# Designing a minibinder against a bacterial restriction endonuclease

A valine, the second-to-last residue of the target chain, sat at the center of this site, on a strand beside hydrophobic side chains. The target was a bacterial restriction endonuclease, or possibly one domain of it, and the binder was a three-helix miniprotein of 63 residues.

Target sequence: MEHKFQAYLHENYSYVEGSSAKGIDFPELLVDMKVTSIRQPQSSCPFKSARQKIFGLGYSLLVFVYDKTDDEKSHTGQLNIVHTIFVNSERTADFQTTSGIVKIIENEGNKDDLLAFFSERMLPVDEIEANRIADELLKEIPEIGYLTISNALQWRLQYRRVIEKADEVSGIIRVR

Starting binder: SEFEELSPEQQQNAEMLYYLLFGGGKDSKEAKEFYEIFKNMSDEEKRAILQAVFEIYEEKAAQ

Here is the predicted structure of the unmutated complex.
């Protein structure tokens, strides 16, 4: 299958065939490319993990944000890339989760405070894993992440905050 | 051009990143070694390399 990445990076690419797209989905390189609309800049979350909300996705993101314009007379749509943002892996954690953890630790909270916070946030952990994570956090405070990783019915990665904070926060880089 | 303003080492890094993103270069050993280099770059160097990658991409797409 020829590679539609070239088309969507330059042109008015028809937004599309998720299953046939080939990106760098390569864990050792750890950069994943995402294409999303400015109107609701989000994508599906690849897995549901408390570690993901706390420590990040485990890879960096290159996020292309488009604005679609339609021409009713020609029956065509155009995708105009209006932001291109690189997000370092440490910034891919959930903002509210990491902010809460940092606040607890900076206020000299203990392991029980962290465990209570995990429960309050309904993080998907069992008791054994929760204790391991809490021990890790007491040894090394996490970076504050700038995604929103929602856990409603379907987990989504939401990019509005990284669009807003590009070039204002270390590890969130406006490329274009 | 943004590519031409890079040091020779940065040009090499931009070509490698282009290859890994768009050229199918997926040897896990080379990718892992490059990730460590790229991960430790400053935000300014990452920006410069990424901008050069898209310059390379646009140039090749025009052919």
């Amino acid at each position: 299958m020829e590679h539609k990445f070239q088309a969507y990076l330059h042109e008015n690419y028809s937004y599309v065939e998720g299953s046939s797209a080939k990106g760098i989905d390569f864990p050792e390189l750890l950069v994943d490319m995402k294409v999303t609309s400015i109107r609701q800049p989000q994508s599906s979350c690849p897995f549901k993990s408390a570690r993901q909300k706390i420590f990040g996705l485990g890879y960096s993101l290159l996020v292309f944000v488009y604005d679609k314009t339609d021409d009713e007379k020609s029956h065509t749509g155009q995708l105009n890339i209006v932001h291109t943002i690189f997000v370092n892996s440490e910034r891919t954690a959930d903002f509210q989760t990491t902010s809460g953890i940092v606040k607890i630790i900076e206020n000299e909270g203990n392991k029980d405070d962290l465990l209570a916070f995990f429960s309050e946030r309904m993080l998907p952990v069992d008791e054994i894993e929760a204790n391991r994570i809490a021990d890790e956090l007491l040894k090394e405070i996490p970076e504050i992440g700038y995604l929103t990783i929602s856990n409603a019915l379907q987990w989504r990665l939401q990019y509005r905050r990284v669009i807003e904070k590009a070039d204002e926060v270390s590890g969130i880089i406006r490329v274009r | 051009s943004e590519f031409e303003e890079l040091s020779p080492e940065q040009q090499q890094n931009a070509e490698m990143l282009y290859y890994l993103l768009f050229g199918g270069g997926k040897d896990s050993k080379e990718a892992k070694e490059f990730y460590e280099i790229f991960k430790n770059m400053s935000d300014e160097e990452k920006r410069a390399i990424l901008q050069a990658v898209f310059e390379i991409y646009e140039e090749k797409a025009a052919q």

All structures and outcomes were computed rather than measured, each effect reflecting how a predicted interface was rated.

At the start, binder helix 3 lay along the target's final strand, including that valine, Val175. Helices 1 and 2 reached target Leu29, Leu30, Val31, Met33 and Phe86. Each mutant was made from the running best and compared with it.

## L50I

Leu50, in binder helix 3, rested against target Phe86 and Val175. With isoleucine there, the mutant ranked lower. Ile50 kept both partners, but the binder shifted and its Asp43 lost target Ser170. Branching closer to the backbone may have altered how the helix sat in this design.

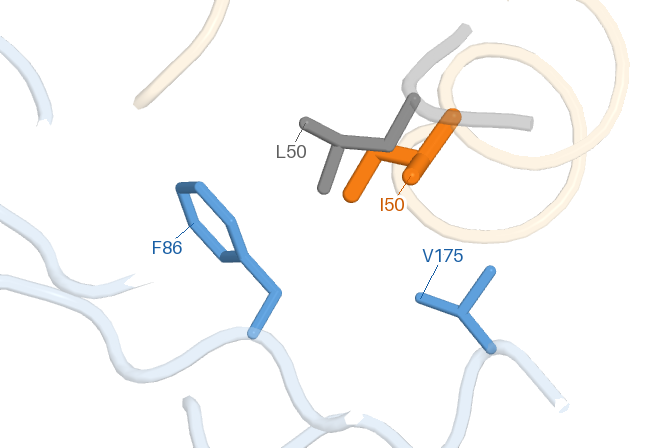
L50I beside target Phe86 and Val175, with the old side chain in gray, the new one in orange and target residues in blue. Here and below, any dashes link polar atoms that lie close in one sampled model; the text counts only contacts that most of the models share.

## R47V

Binder Arg47, in helix 3, formed a salt bridge with target Asp167, lay against Ile173 and hydrogen-bonded to the Arg174 backbone. The valine mutant scored far below the running best and could not be reliably placed on the target. Short and nonpolar, valine probably could not replace arginine's reach or its polar bonds.

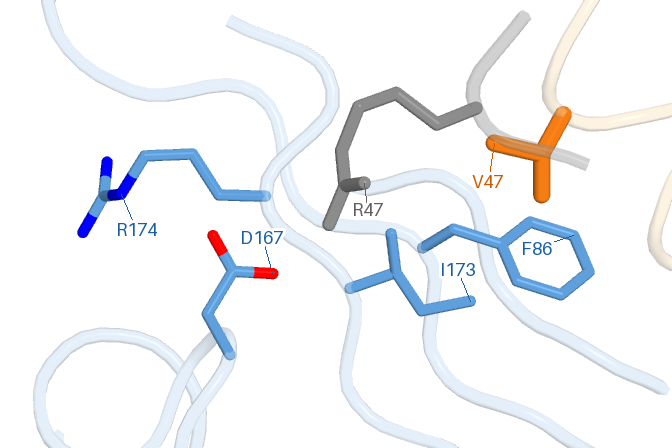
R47V with target Phe86, Asp167, Ile173 and Arg174.

## A31L/K46E/L50M

Binder Ala31, in helix 2, had no steady partner. In helix 3, Lys46 hydrogen-bonded to target Asn88 and leaned on Ile173, while Leu50 met Phe86 and Val175. Changing all three ranked far lower, leaving no trustworthy model of the complex. Reversing the charge at 46 was a plausible cause, but the mutations were not separated.

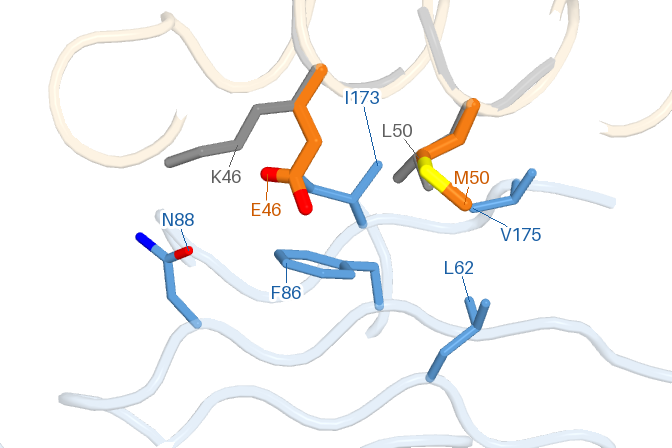
K46E and L50M, laid onto the earlier design's pose, with target Leu62, Phe86, Asn88, Ile173 and Val175.

## Q51W

Gln51, in binder helix 3, touched target Val175 and hydrogen-bonded to its backbone. Tryptophan put the design far below the running best. Trp51 kept those interactions and reached target Arg176, but the binder moved and its Arg47 lost the bond to the Arg174 backbone. In this setting, the large ring may have been accommodated at a neighbor's expense.

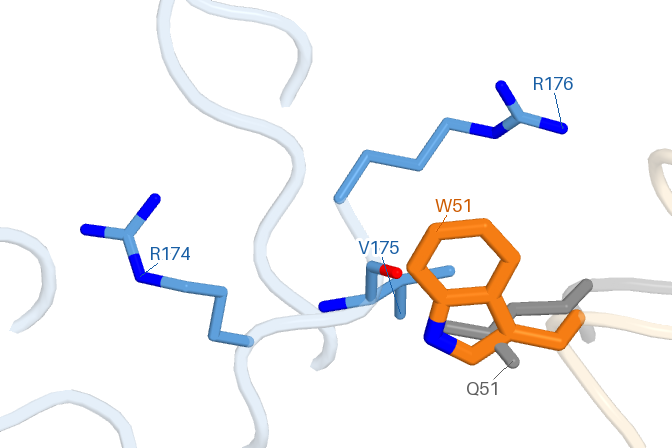
Q51W with target Arg174, Val175 and Arg176.

## K26Q/L50I/Q51W

Lys26, in the loop after binder helix 1, touched target Phe26. Its replacement by glutamine came together with the earlier mutations of Leu50, which met target Phe86 and Val175, and Gln51, which bonded to the Val175 backbone. This mutant ranked higher and became the running best.

Gln26 hydrogen-bonded to the backbone of target Leu30 and Val31, as suits an amide that can both donate and accept. Ile50 retained the leucine's partners, and Trp51 lay against target Val175 and Arg176. Binder Leu20 gained target Leu30 and Val31, and binder Phe22 gained Tyr8. Since L50I and Q51W had each ranked lower alone, their effects apparently depended on context. The newly anchored loop may have helped, but K26Q was never tested by itself.

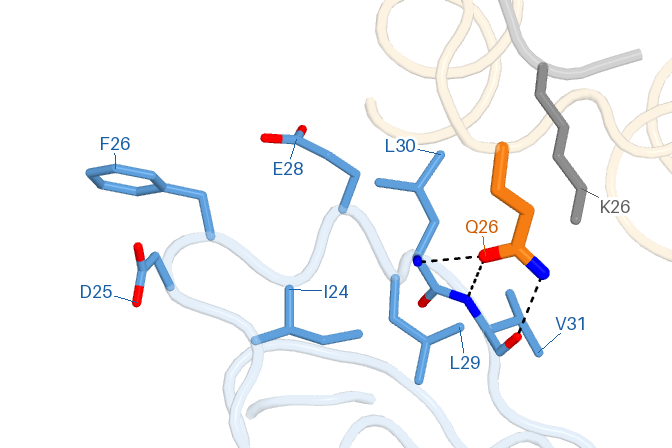
K26Q with target Ile24, Asp25, Phe26, Glu28, Leu29, Leu30 and Val31.

## F54I

Binder Phe54, in helix 3, sat among target Phe5, Phe64, Thr84 and Val175. Isoleucine scored above the running best and was carried forward. Ile54 touched target Phe64 and Arg176, while binder Arg47 gained Val175 and binder Glu58 formed a salt bridge with Arg176. The smaller hydrophobic side chain perhaps let the helix settle better along the strand.

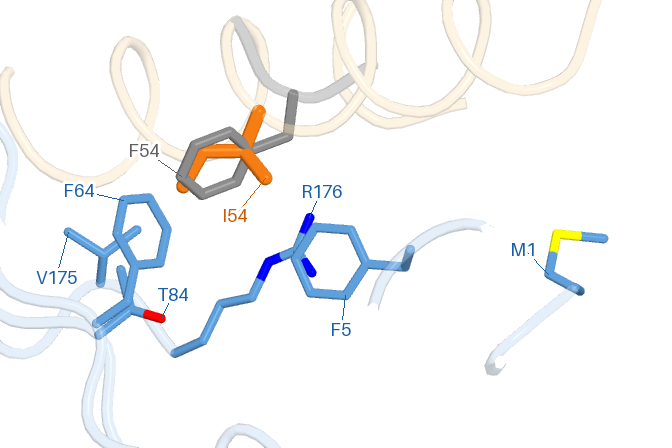
F54I with target Met1, Phe5, Phe64, Thr84, Val175 and Arg176.

## L20A/L21K/I54F

In binder helix 1, Leu20 covered target Leu30 and Val31, and Leu21 covered Val31 and Met33. Both were replaced, and Ile54, next to target Phe64 and Arg176, reverted to phenylalanine. The result ranked far lower, with no dependable placement. Earlier designs had docked with Phe54, so shrinking one leucine and putting a charge in place of the other seemed the likelier cause, though no mutation was isolated.

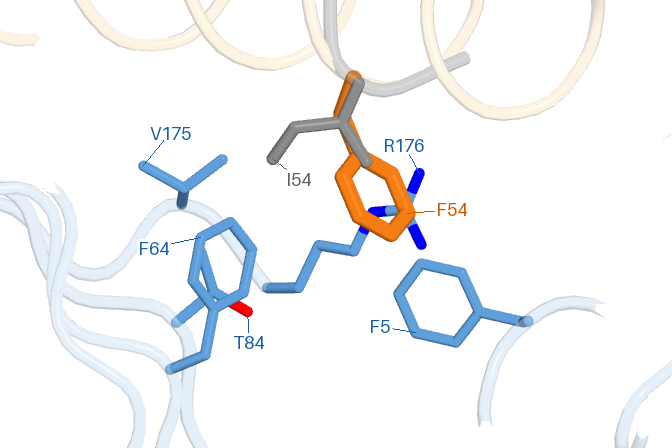
I54F, laid onto the earlier design's pose, with target Phe5, Phe64, Thr84, Val175 and Arg176.

## D27P

Asp27, in the binder's loop, lay against target Glu28. The proline mutant scored far below the running best. Pro27 touched target Leu30 instead, and neighboring Gln26 lost its bonds to the Leu30 and Val31 backbone. Proline restricts backbone geometry and probably pulled the loop out of the shape those bonds required.

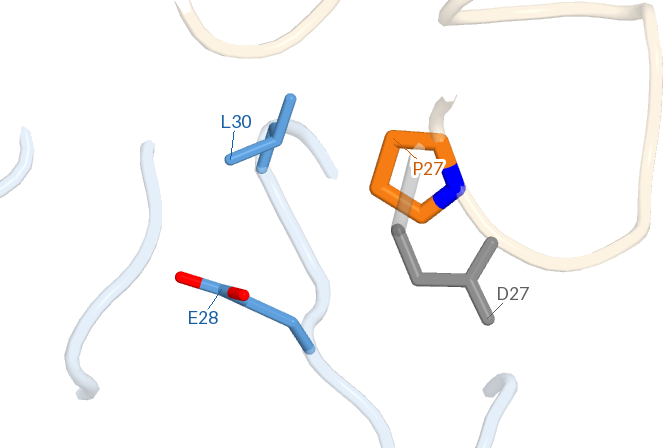
D27P with target Glu28 and Leu30.

## K46H

Binder Lys46 bonded to target Asn88 and lay along Ile173. Histidine at this helix 3 position ranked far lower. His46 met target Phe86 instead, the binder shifted, and its Gln26 lost the bond to the Val31 backbone. Together with the K46E-containing mutant, this suggested a need for lysine's long, positively charged side chain.

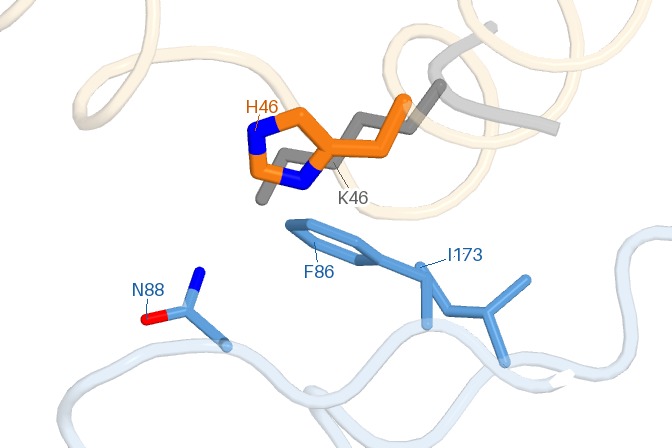
K46H with target Phe86, Asn88 and Ile173.

## V53A

Val53, in binder helix 3, had no consistent contact with the target. The alanine mutant ranked higher and took over as the running best. Ala53 had no steady partner either, so contacts did not explain the gain. Alanine's stronger preference for helices may have contributed.

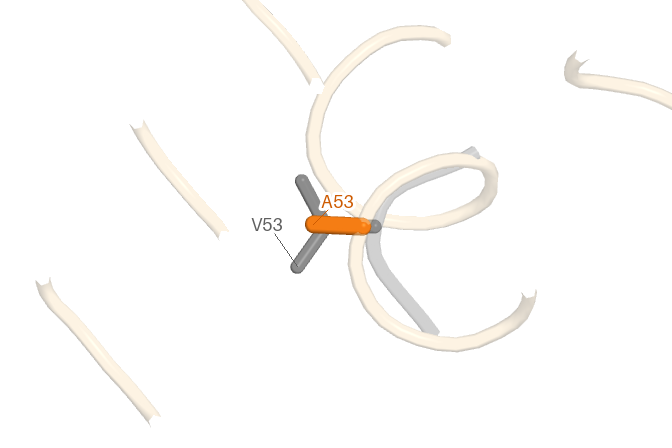
V53A, with no target residue close enough to be drawn.

## A62S

Ala62, near the end of binder helix 3, only grazed target Lys4. Serine ranked about level with it and was not kept. Ser62 found no lasting partner, suggesting that this edge position mattered little.

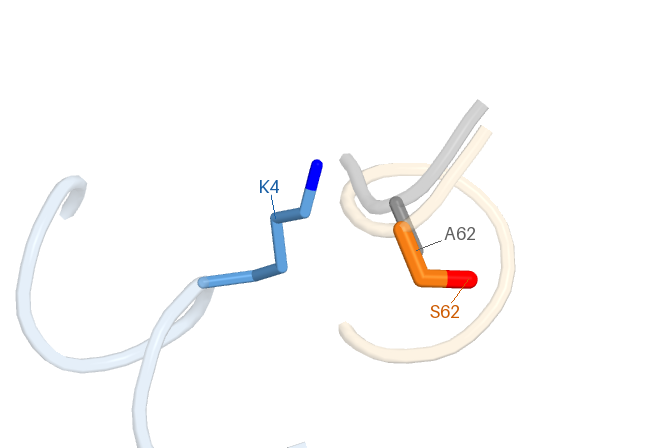
A62S with target Lys4.

## A31G

Binder Ala31, in helix 2, now brushed target Leu30. With glycine, the ranking was essentially unchanged, and alanine stayed. Gly31 remained marginally in contact, while binder Leu20 lost target Val31, and binder Ile54 and Tyr57 lost Phe5, which both touched in the running best. The methyl group apparently contributed little.

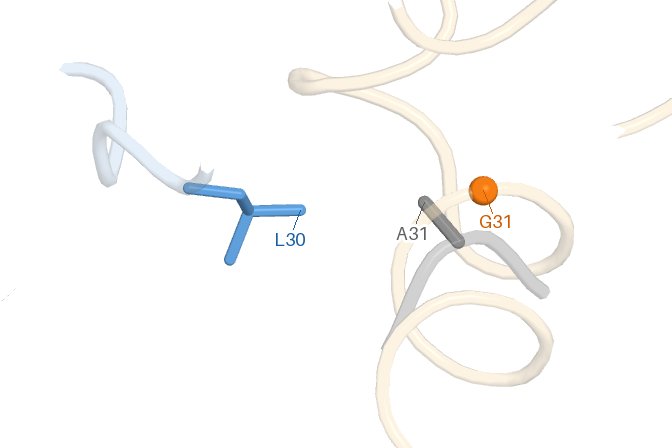
A31G with target Leu30.

## A31L

The same binder alanine, at the fringe of target Leu30, was next enlarged to leucine. This mutant scored neither clearly above nor below the running best and was set aside. Leu31 still only skimmed target Leu30, so the position seemed indifferent to size. That pointed toward K46E or L50M in the earlier triple mutant, although the background had since changed.

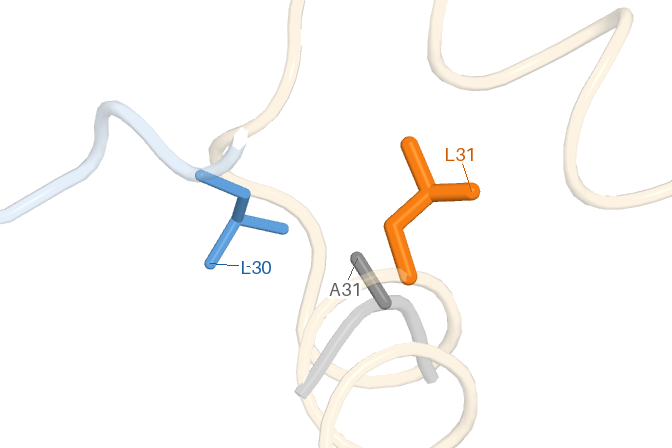
A31L with target Leu30.

## Y35Q

Tyr35, in binder helix 2, lay against target Leu30 and Val31 and hydrogen-bonded to Ser60. Glutamine ranked lower. Gln35 kept target Leu30 and bonded to the Glu28 backbone, but gave up Val31 and Ser60. Tyrosine probably fitted better because its ring covered hydrophobic surface while its hydroxyl reached a polar partner.

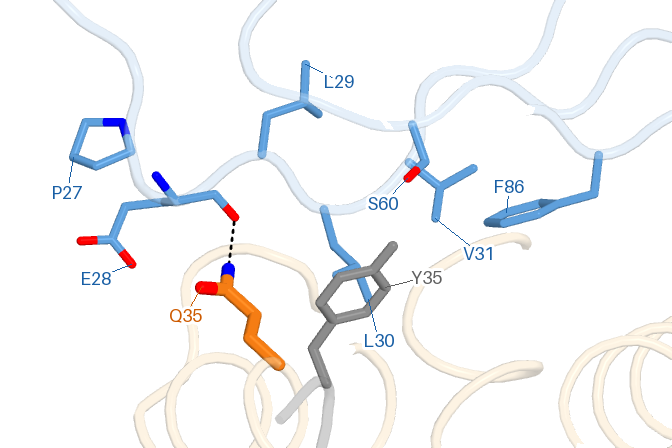
Y35Q with target Pro27, Glu28, Leu29, Leu30, Val31, Ser60 and Phe86.

## E58Y

Binder Glu58, in helix 3, touched target Phe5 and formed a salt bridge with Arg176. The tyrosine mutant ranked about the same, so glutamate remained. Tyr58 lay against target Met1, Glu2 and Phe5, while the binder's own Glu2 paired with target Arg176. These interactions may have offset the lost bridge.

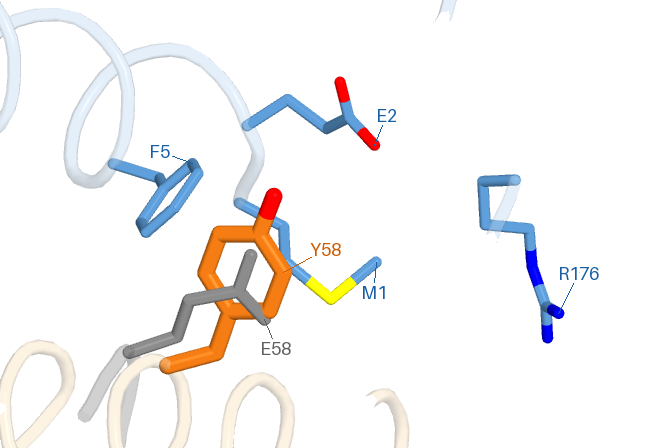
E58Y with target Met1, Glu2, Phe5 and Arg176.

## E36K

Glu36, in binder helix 2, had no regular target partner. Reversing its charge made no clear difference to the ranking, and the mutation was dropped. Lys36 also stayed off the interface, which probably explained the tolerance.

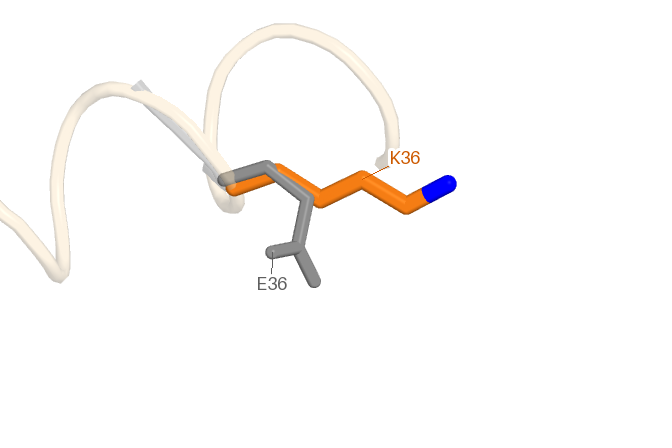
E36K, with no target residue near enough to be shown.

## D43L

Binder Asp43, early in helix 3, hydrogen-bonded to the backbone of target Gly171 and touched Ile173. Leucine scored far below the running best. Leu43 kept target Ile173 but lost the hydrogen bond, and binder Tyr35 lost target Val31 and Ser60. A polar anchor here may have helped position the whole binder.

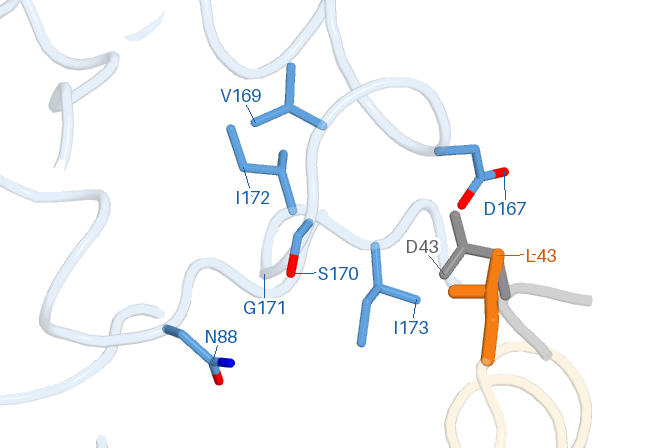
D43L with target Asn88, Asp167, Val169, Ser170, Gly171, Ile172 and Ile173.

## Q26R/Y35H/W51R

Binder Gln26 bonded to the backbone of target Leu30 and Val31, Tyr35 met Leu30, Val31 and Ser60, and Trp51 covered Val175 and Arg176. Replacing all three ranked lower, and the binder shifted. Arg26 scarcely reached target Glu28, His35 engaged Leu29 and Leu30, and Arg51 bonded to the Val175 backbone but left Arg176. Losing the loop's bonds and the tyrosine's reach probably contributed, though their shares could not be separated.

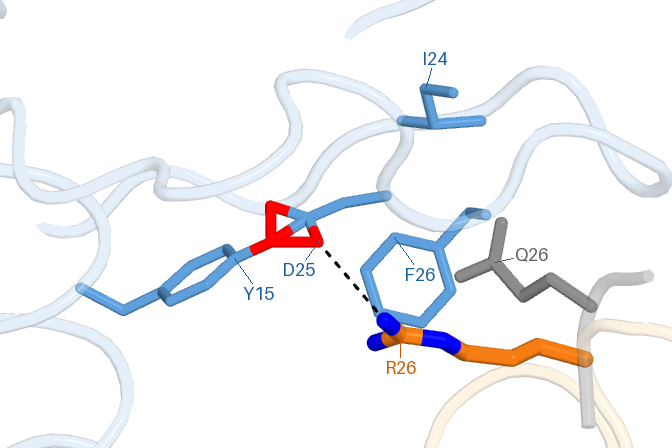
Q26R, with the old binder laid onto the new pose, and target Tyr15, Ile24, Asp25 and Phe26.

## What the predictions favored

The best design carried K26Q/L50I/Q51W/V53A/F54I. It ranked far higher than the start, and its interface was predicted with confidence.

Final binder: SEFEELSPEQQQNAEMLYYLLFGGGQDSKEAKEFYEIFKNMSDEEKRAIIWAAIEIYEEKAAQ

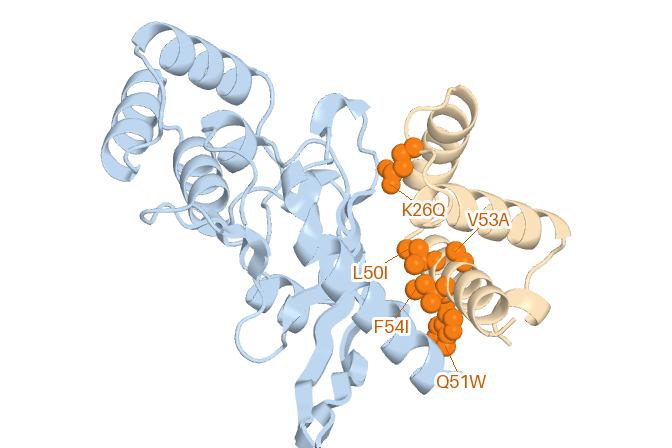
The final complex, with the target in pale blue, the binder in pale orange and side chains that differ from the start as orange spheres.

Along the target's final strand and nearby loops, the predictions favored polar anchors from the binder: Asp43 for the Gly171 backbone, Lys46 for Asn88, and Arg47 for the Arg174 and Val175 backbone. Beside them, they favored hydrophobic side chains, with Ile50 against target Leu62, Phe86 and Val175, Trp51 over Val175 and Arg176, and a compact Ile54 against Phe5 and Phe64. Ile50 and Trp51 were favored only together with Gln26, and alanine was preferred to valine at 53.

Around target Leu30, Val31 and Met33, the predictions favored the binder's Leu20 and Leu21 for hydrophobic cover, Gln26 for backbone hydrogen bonds, and Tyr35 for both packing and a bond to Ser60. Binder positions 31, 36, 58 and 62 tolerated the changes tried. The changes to avoid, on these predictions, were nonpolar replacements at 43 or 47, histidine at 46, proline at 27, glutamine at 35 and, probably, loss of the helix 1 leucines.